The target was a DUF4411 family protein from a Candidatus Lokiarchaeota archaeon. Its binding site was largely helical, with hydrophobic and aromatic side chains set among charged ones and bordered by loops.

Target sequence: MAIQSRLVSIYPNAKYSFDTNVYITIWRDYYPPDRFKKLYNDLEDLINRGIILSTFPVKIELKKQRDKIFDFFNRFQKLFIEPQKEEQGIVERLVNHPDLPNWGAGDSEKHYADPYIVALAKVYNLKVVTYESGRGHNKICRACEVLNVECWKFIDFLREEDLIY

The starting design, an 80-residue minibinder: MREERRRAVIEFFKLLTKLYIELRSTGDPELLDERDDAFERGYNALKDATGTVSLEDAVKEFEKDVKRLVKLAREVRRRR

Here is the predicted structure of the unmutated complex.
């Protein structure tokens, strides 16, 4: 079995690579946990089943937040995935890509995880899930397009998993 | 993004990937904790850097951490 088989066997149930802004936006703005407890129970179940992954740089970005968001998600042993060698080449392609001249533009200093989020999805054939605002172009979805990776909004994820709130 | 920041970000990602690849095979919980701490320090220093000198300093300090931890990881692997 090739390198691809080894990677699949590590995360056999994985479907999604979650962007940092999904966690922050759902927690603070749209699905606060005191009013939407079922959502967080359902997310916990999906995380514990290995369906939702996030790259380890996402963990570091969540740790910078002042609320309890990091404490909640850091509980899950299976959620945060260490970068692998297969991801390095993809990250370098993205950072150097001529069609992506300001990687993480907008708040580039706050989005160092984005190349790894896309790389995780590319290596393991996952869908990137992001909370794209209408505030401008979303660099992570553009990066996904360049690499032929599906980029979903959080609502698309909810529909796919038949989650109603 | 300015060319200086782009170059620093590329170098940081190369070091980060090397750090994670070299240390994951150790199976040593204390080294893996130090790896994650080094990443956090490097990420924060790069994020907080405001000019060319501080960008270069952030990458250089992270490189020092990476070199130290990779050396320890190689020593652990030799004992296996």
């Amino acid at each position: 079995m090739a390198i691809q088989s080894r990677l699949v066997s590590i995360y056999p149930n994985a479907k999604y690579s979650f962007d940092t802004n999904v966690y922050i936006t759902i927690w603070r703005d749209y699905y606060p946990p005191d009013r939407f407890k079922k959502l967080y129970n359902d997310l916990e179940d999906l995380i514990n089943r290995g369906i939702i992954l996030s790259t380890f740089p996402v963990k570091i970005e969540l740790k910078k937040q002042r609320d309890k968001i990091f404490d909640f998600f850091n509980r899950f042993q299976k959620l945060f995935i260490e970068p692998q060698k297969e991801e390095q080449g993809i990250v370098e392609r993205l950072v150097n890509h001529p069609d992506l001249p300001n990687w993480g533009a907008g708040d580039s200093e706050k989005h160092y995880a984005d190349p790894y989020i896309v790389a995780l999805a590319k290596v393991y054939n996952l869908k990137v899930v992001t909370y794209e605002s209408g505030r401008g172009h979303n660099k992570i979805c553009r990066a996904c397009e360049v690499l032929n990776v599906e980029c979903w909004k959080f609502i698309d994820f909810l529909r796919e998993e038949d989650l109603i709130y | 993004m300015r060319e200086e920041r782009r170059r620093a970000v590329i170098e940081f990602f190369k070091l980060l990937t090397k750090l994670y690849i070299e240390l994951r095979s150790t199976g040593d919980p204390e080294l893996l904790d130090e790896r994650d701490d080094a990443f956090e320090r490097g990420y924060n220093a790069l994020k907080d850097a405001t000019g060319t000198v501080s960008l270069e300093d952030a990458v250089k300090e992270f490189e020092k951490d990476v070199k130290r931890l990779v050396k320890l990881a190689r020593e652990v692997r030799r004992r296996r």

The binder's first helix lay along target Q88, V91, V95, Y112 and Y116, while its second covered target F56, P57 and I60 and reached K63 and K64. Every structure and outcome here came from computation, and none was measured in a laboratory. Each mutant was built on the best design so far and compared with it.

If R6Y and E40Y were made together, the binder was predicted to bind worse. Binder R6 had only grazed target V95 and N96, whereas E40 had rested on target I60 and formed a salt bridge with K63. Tyrosine cannot supply that charge, a plausible cost, but the mutant could not be placed reliably on the target.

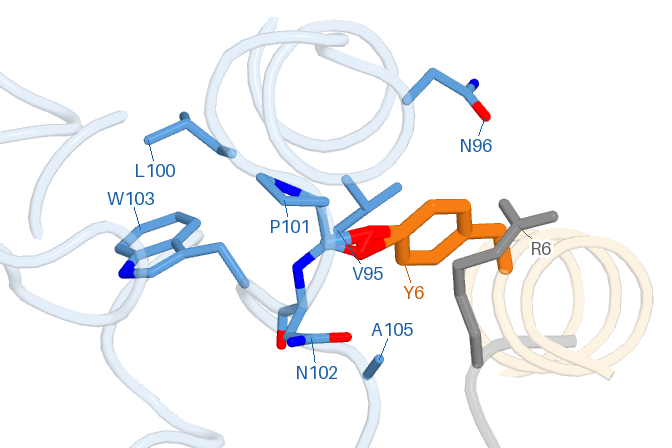
R6Y near target V95 and N96, with the old side chain gray, the new one orange and target residues blue. Dashes in these pictures mark polar contacts in a single prediction; only those that persist from model to model count as bonds in the text.

The modelled grip of the F13Q, Y20L mutant loosened. Binder F13 had nestled among target V91, Y112, P115 and Y116, and Y20 against target F56, E82 and P83. Two aromatic rings went at once, and with no trustworthy model of the complex, their effects could not be separated.

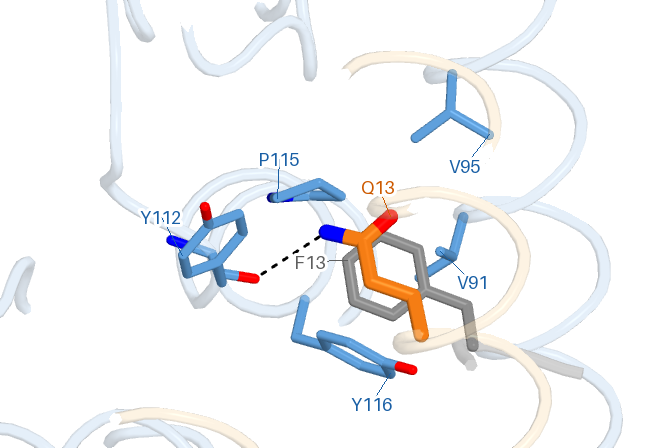
F13Q with target V91, V95, Y112, P115 and Y116.

Under F13Y and I21Y, predicted affinity hardly moved. Binder Y13 kept the phenylalanine's neighbors, added target V95 and hydrogen-bonded to the backbone of target Y112. Binder Y21, however, only brushed target P83 and Q84, where isoleucine had leaned on Q84 and K85. Gain and loss may have cancelled, and the starting design stayed.

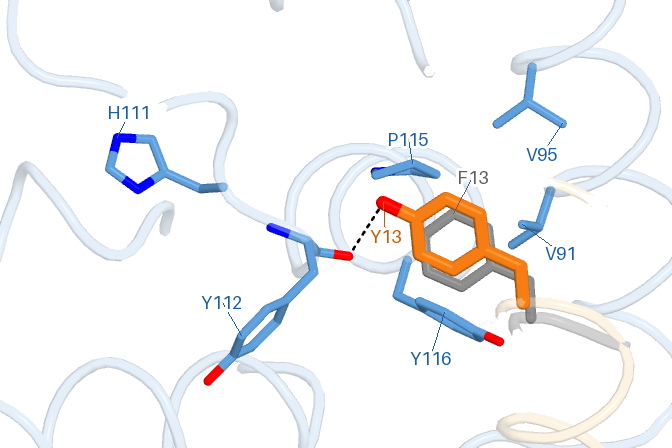
F13Y with target V91, V95, Y112 and Y116.

Introducing K14R and Y43T gave a predicted improvement in binding. Binder K14 had merely touched target E92, but arginine, with its broad charged tip, added a salt bridge. The smaller binder T43 gave up tyrosine's contacts with target I60 and E61, stayed against Y112 and hydrogen-bonded to K64. Either new polar contact could have helped, and both substitutions were carried forward.

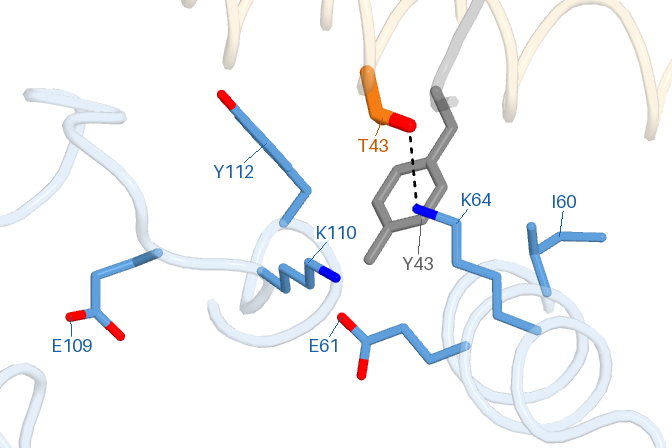
Y43T with target I60, E61, K64 and Y112.

The R24Y, E40A mutant was predicted to underperform this new best design. Binder Y24 kept arginine's contact with target E82 and added a hydrogen bond to Q84, while binder A40 still touched target K64. Yet both substitutions removed a charge beside an oppositely charged target residue, and binder R14 lost its bridge to target E92, which may have outweighed the gain.

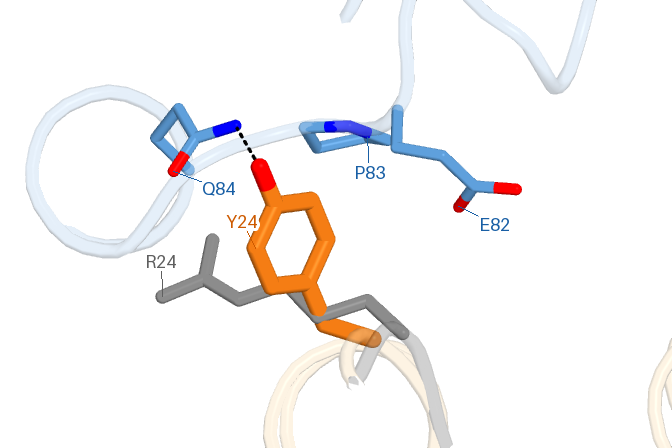
R24Y near target E82, P83 and Q84, with the old binder laid onto the new pose.

With R35F and T43W in place, predicted binding was far weaker. Binder R35 had lain against target F56 and formed a salt bridge with E82, and binder T43 had hydrogen-bonded to target K64. Large aromatic groups probably suited these polar partners poorly, although no dependable placement emerged to show it.

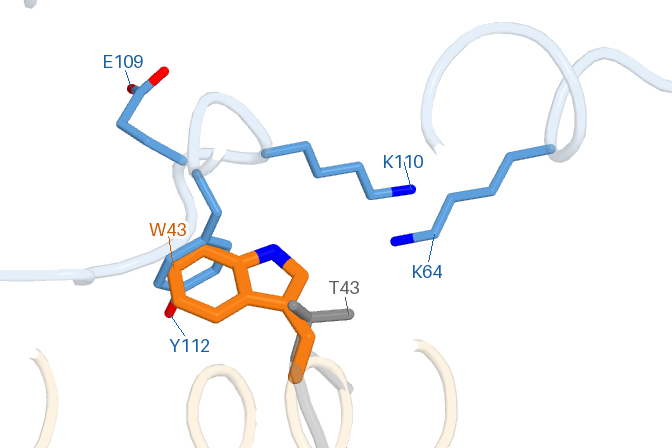
T43W near target K64 and Y112, with the mutant laid onto the earlier design's pose.

When R24W and F39M were made, the binder was expected to bind worse. Binder W24 touched target E82 as arginine had, but without the complementary charge. Binder M39 kept target I60 and lost P57, suggesting that a flexible chain covered this hydrophobic patch less well than a ring. Binder L46 also lost contact with target Y112.

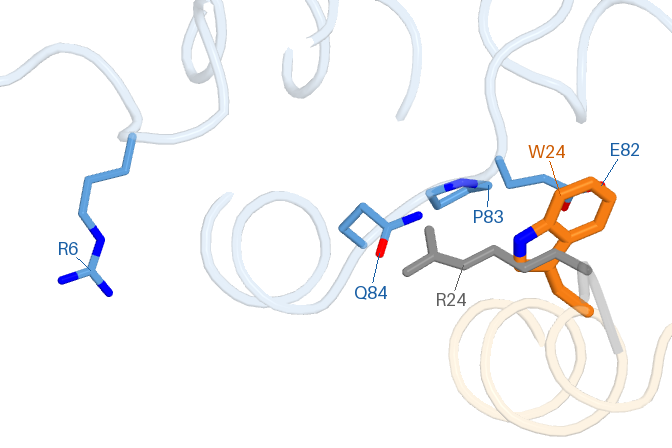
R24W with target E82, P83 and Q84.

The predicted grip of the F13M, T17V mutant loosened greatly. Binder F13 had occupied the hollow around target V91, V95 and Y116, and T17 had hydrogen-bonded to target Q88 and Y116. Valine resembles threonine in shape but lacks its hydroxyl, which may have mattered, though the mutant's position remained uncertain.

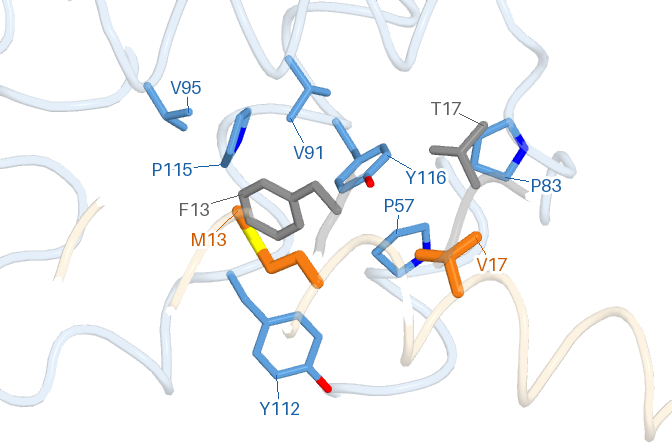
F13M and T17V with target V91, V95, Y112 and Y116.

Under V9P and F13M, computed affinity moved downward. Binder M13 kept most of the ring's contacts but missed target V95, and binder position 9 traded target G104 for A105. Proline lacks the backbone hydrogen that a helix needs, so strain in the binder may have contributed.

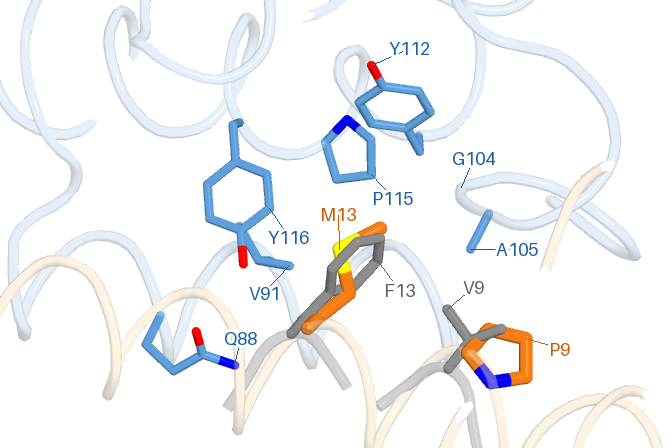
F13M and V9P with target V91, G104, A105 and Y116.

Introducing I10V and T17R brought a predicted decline in binding. Binder I10 had pressed against target E92 and V95, whereas the shorter valine only skimmed V95 and N96. Binder R17 lost threonine's hydrogen bonds to target Q88 and Y116 and bridged to E92, while binder R14 lost its own bridge there. The two arginines may have competed for one partner.

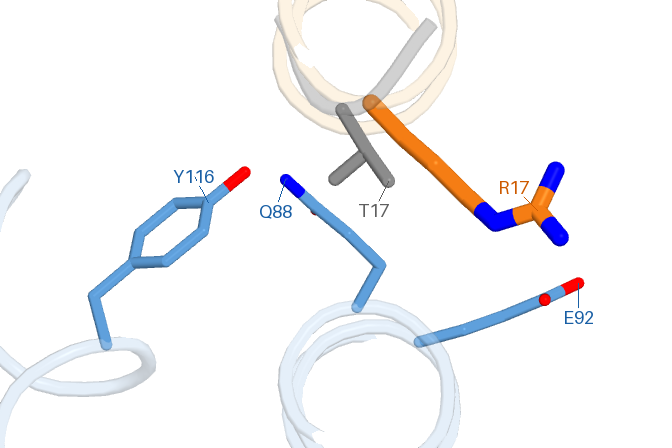
T17R with target Q88, E92 and Y116, with the old binder laid onto the new pose.

The Y20L, F39Y mutant was predicted to outperform the best design so far by a wide margin. Binder L20 kept target F56 and P83 and exchanged E82 for P57 and Y116, more hydrophobic company that plausibly suited leucine. Binder Y39 covered target P57 and I60 as before, and F13 gained target W103. Both substitutions were kept. Y20L had fared badly alongside F13Q, a reminder that a substitution's companions matter.

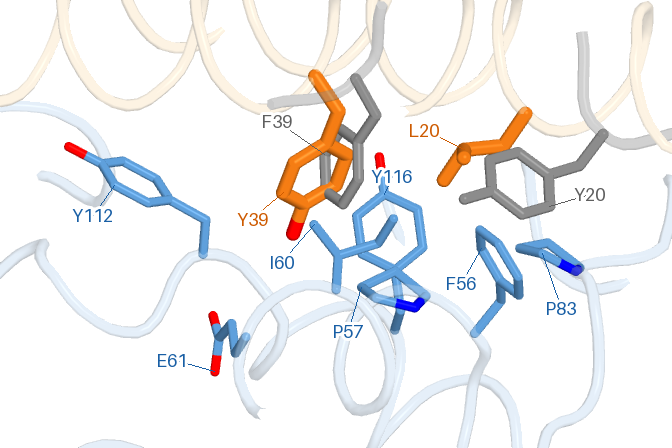
Y20L and F39Y with target F56, P57, I60, P83 and Y116.

With L20I and E40L in place, predicted binding was about the same. Binder I20 held target F56, P57 and P83 but swapped Y116 for E82. Binder L40 retained glutamate's contact with target K64 and added I60, so hydrophobic contact perhaps made up for the lost charge. Neither substitution was adopted.

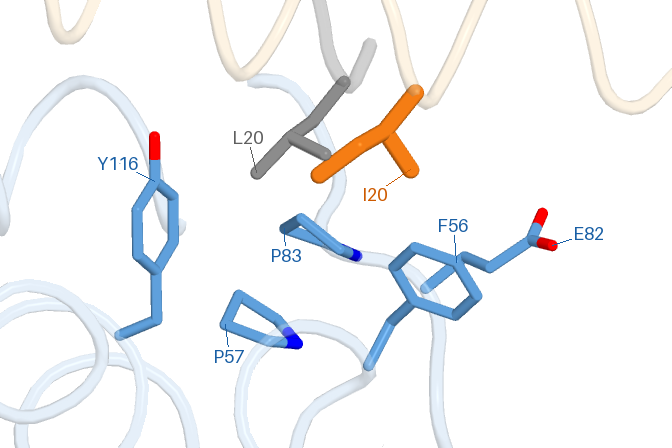
L20I with target F56, P57, E82, P83 and Y116.

If F13Y and L16W were made, the binder was predicted to bind far worse. Binder Y13 again hydrogen-bonded to the backbone of target Y112, and W16 added target I60 to leucine's contact with Y116. However, binder T17 lost target Y116, and L20 lost target P57. Since F13Y had been tolerated in another pairing, crowding by the tryptophan was the likelier cause.

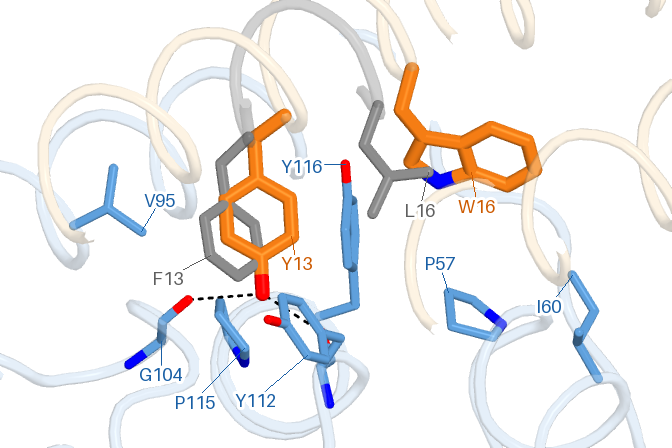
F13Y and L16W with target I60, V95, Y112 and Y116.

The modelled grip of the R5Q, F13T mutant tightened. Binder position 5 stayed at the fringe, near target A105. Binder T13 gave up the ring's contacts with target V95, W103, Y112 and P115, but touched V91 and Y116 and hydrogen-bonded to Q88. The binder settled differently, bringing its R6 and V9 against target V95. This reseating may have repaid the lost aromatic surface, and both substitutions were carried forward.

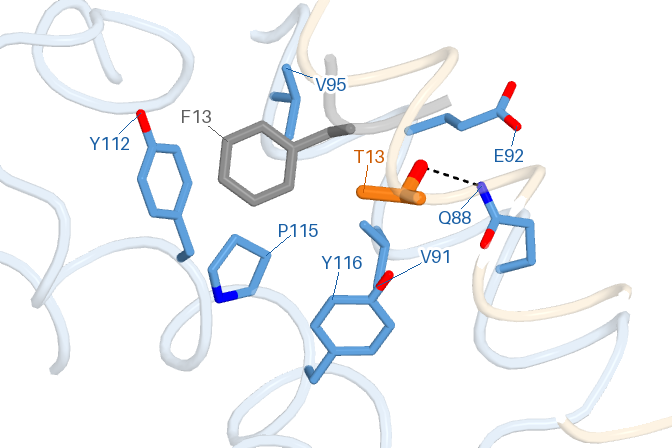
F13T with target Q88, V91, V95, Y112 and Y116.

Under D33E and L46A, predicted affinity fell steeply. Binder position 33 had no consistent target contact with either side chain. Binder A46 still touched target Y112, but alanine offers much less hydrophobic surface than leucine, and binder V9 lost Y112 too. Thinner cover for that ring was a plausible explanation.

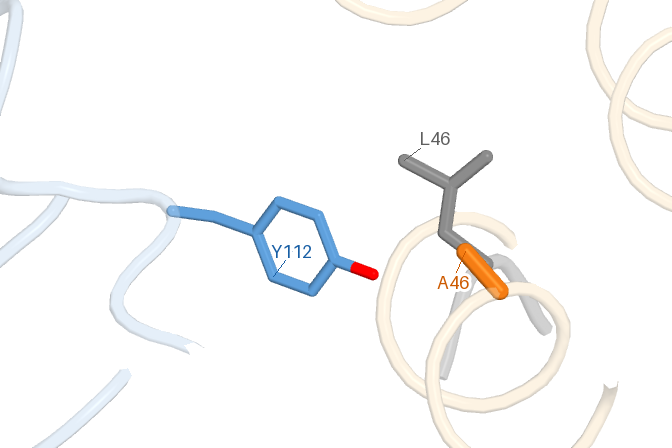
L46A with target Y112.

Introducing R6K and L46A produced a large predicted decline in binding. Binder R6 had lain against target V95 and hydrogen-bonded to its backbone, while lysine merely grazed target P101. Binder A46 still met target Y112, but the binder moved, and its V9 lost target V95 and Y112. A second steep drop with L46A cast suspicion on it without isolating it.

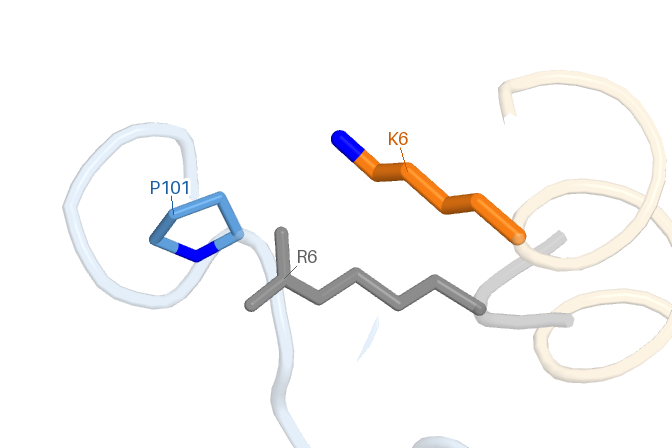
R6K near target P101, with the old binder laid onto the new pose.

The M1S, R24Q mutant was predicted to fall far short of the best design so far. Binder position 1 made no lasting target contact before or after, and Q24 rested on target E82, which arginine had only brushed. Lost attraction to that glutamate was possible, and binder R6 left target V95, but the contacts did not explain so large a drop.

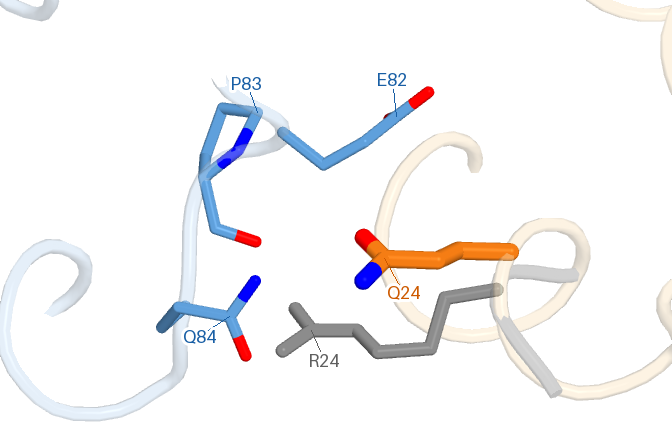
R24Q near target E82, P83 and Q84, with the old binder laid onto the new pose.

With Q5H and L16F in place, predicted binding was far weaker. Binder H5 turned a glancing contact into hydrogen bonds with target Y112 and the backbone of G104. Binder F16 kept target Y116 but lost F56, and binder T17 lost its hydrogen bond to target Q88. As with tryptophan, a ring at position 16 may have disturbed its neighbors.

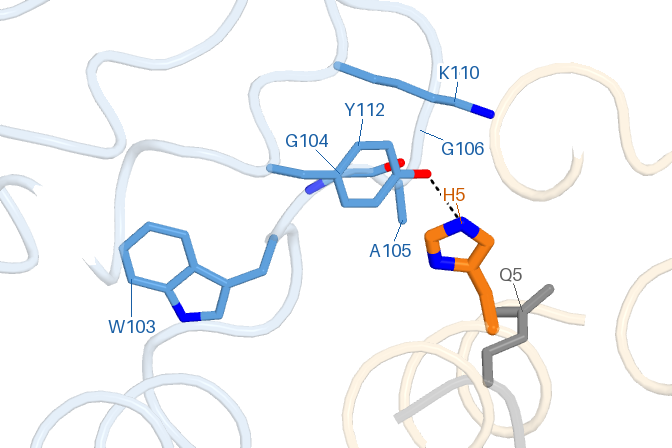
Q5H with target G104, A105 and Y112.

The best design overall was therefore the R5Q, F13T mutant, which also carried K14R, Y20L, F39Y and Y43T. It had a confidently modelled interface and was predicted to bind far better than the start.

Final sequence: MREEQRRAVIEFTRLLTKLLIELRSTGDPELLDERDDAYERGTNALKDATGTVSLEDAVKEFEKDVKRLVKLAREVRRRR

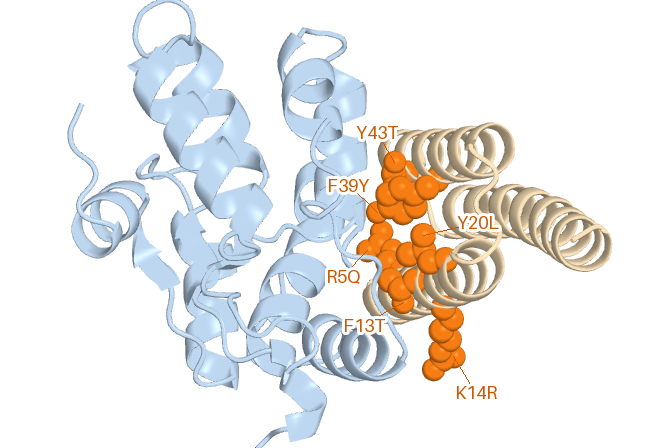
The final complex, with the target pale blue, the binder pale orange and side chains that differ from the start as orange spheres.

The predictions favored a well-fitted hydrophobic center, though paired substitutions left individual preferences tentative. Binder leucines at 16 and 20 and tyrosine at 39 covered the patch formed by target F56, P57, I60 and Y116, with isoleucine tolerated at 20. Binder V9 and I10 met target V95, and L46 covered target Y112.

Around that center, they favored matched polar side chains: binder threonines at 13 and 17 for target Q88, threonine at 43 for target K64, and arginines at 6, 14 and 35 for the backbone of target V95, for E92 and for E82, respectively. Binder D36, D37 and E40 answered the target's K59, K63 and R66, although leucine was tolerated at 40.

The predictions disfavored mutants with aromatic rings at binder position 16, alanine at 46, proline at 9 or methionine at 13, and those that replaced R6, T17 or R24. Above all, they favored keeping both helices seated over adding new contacts at the expense of established ones.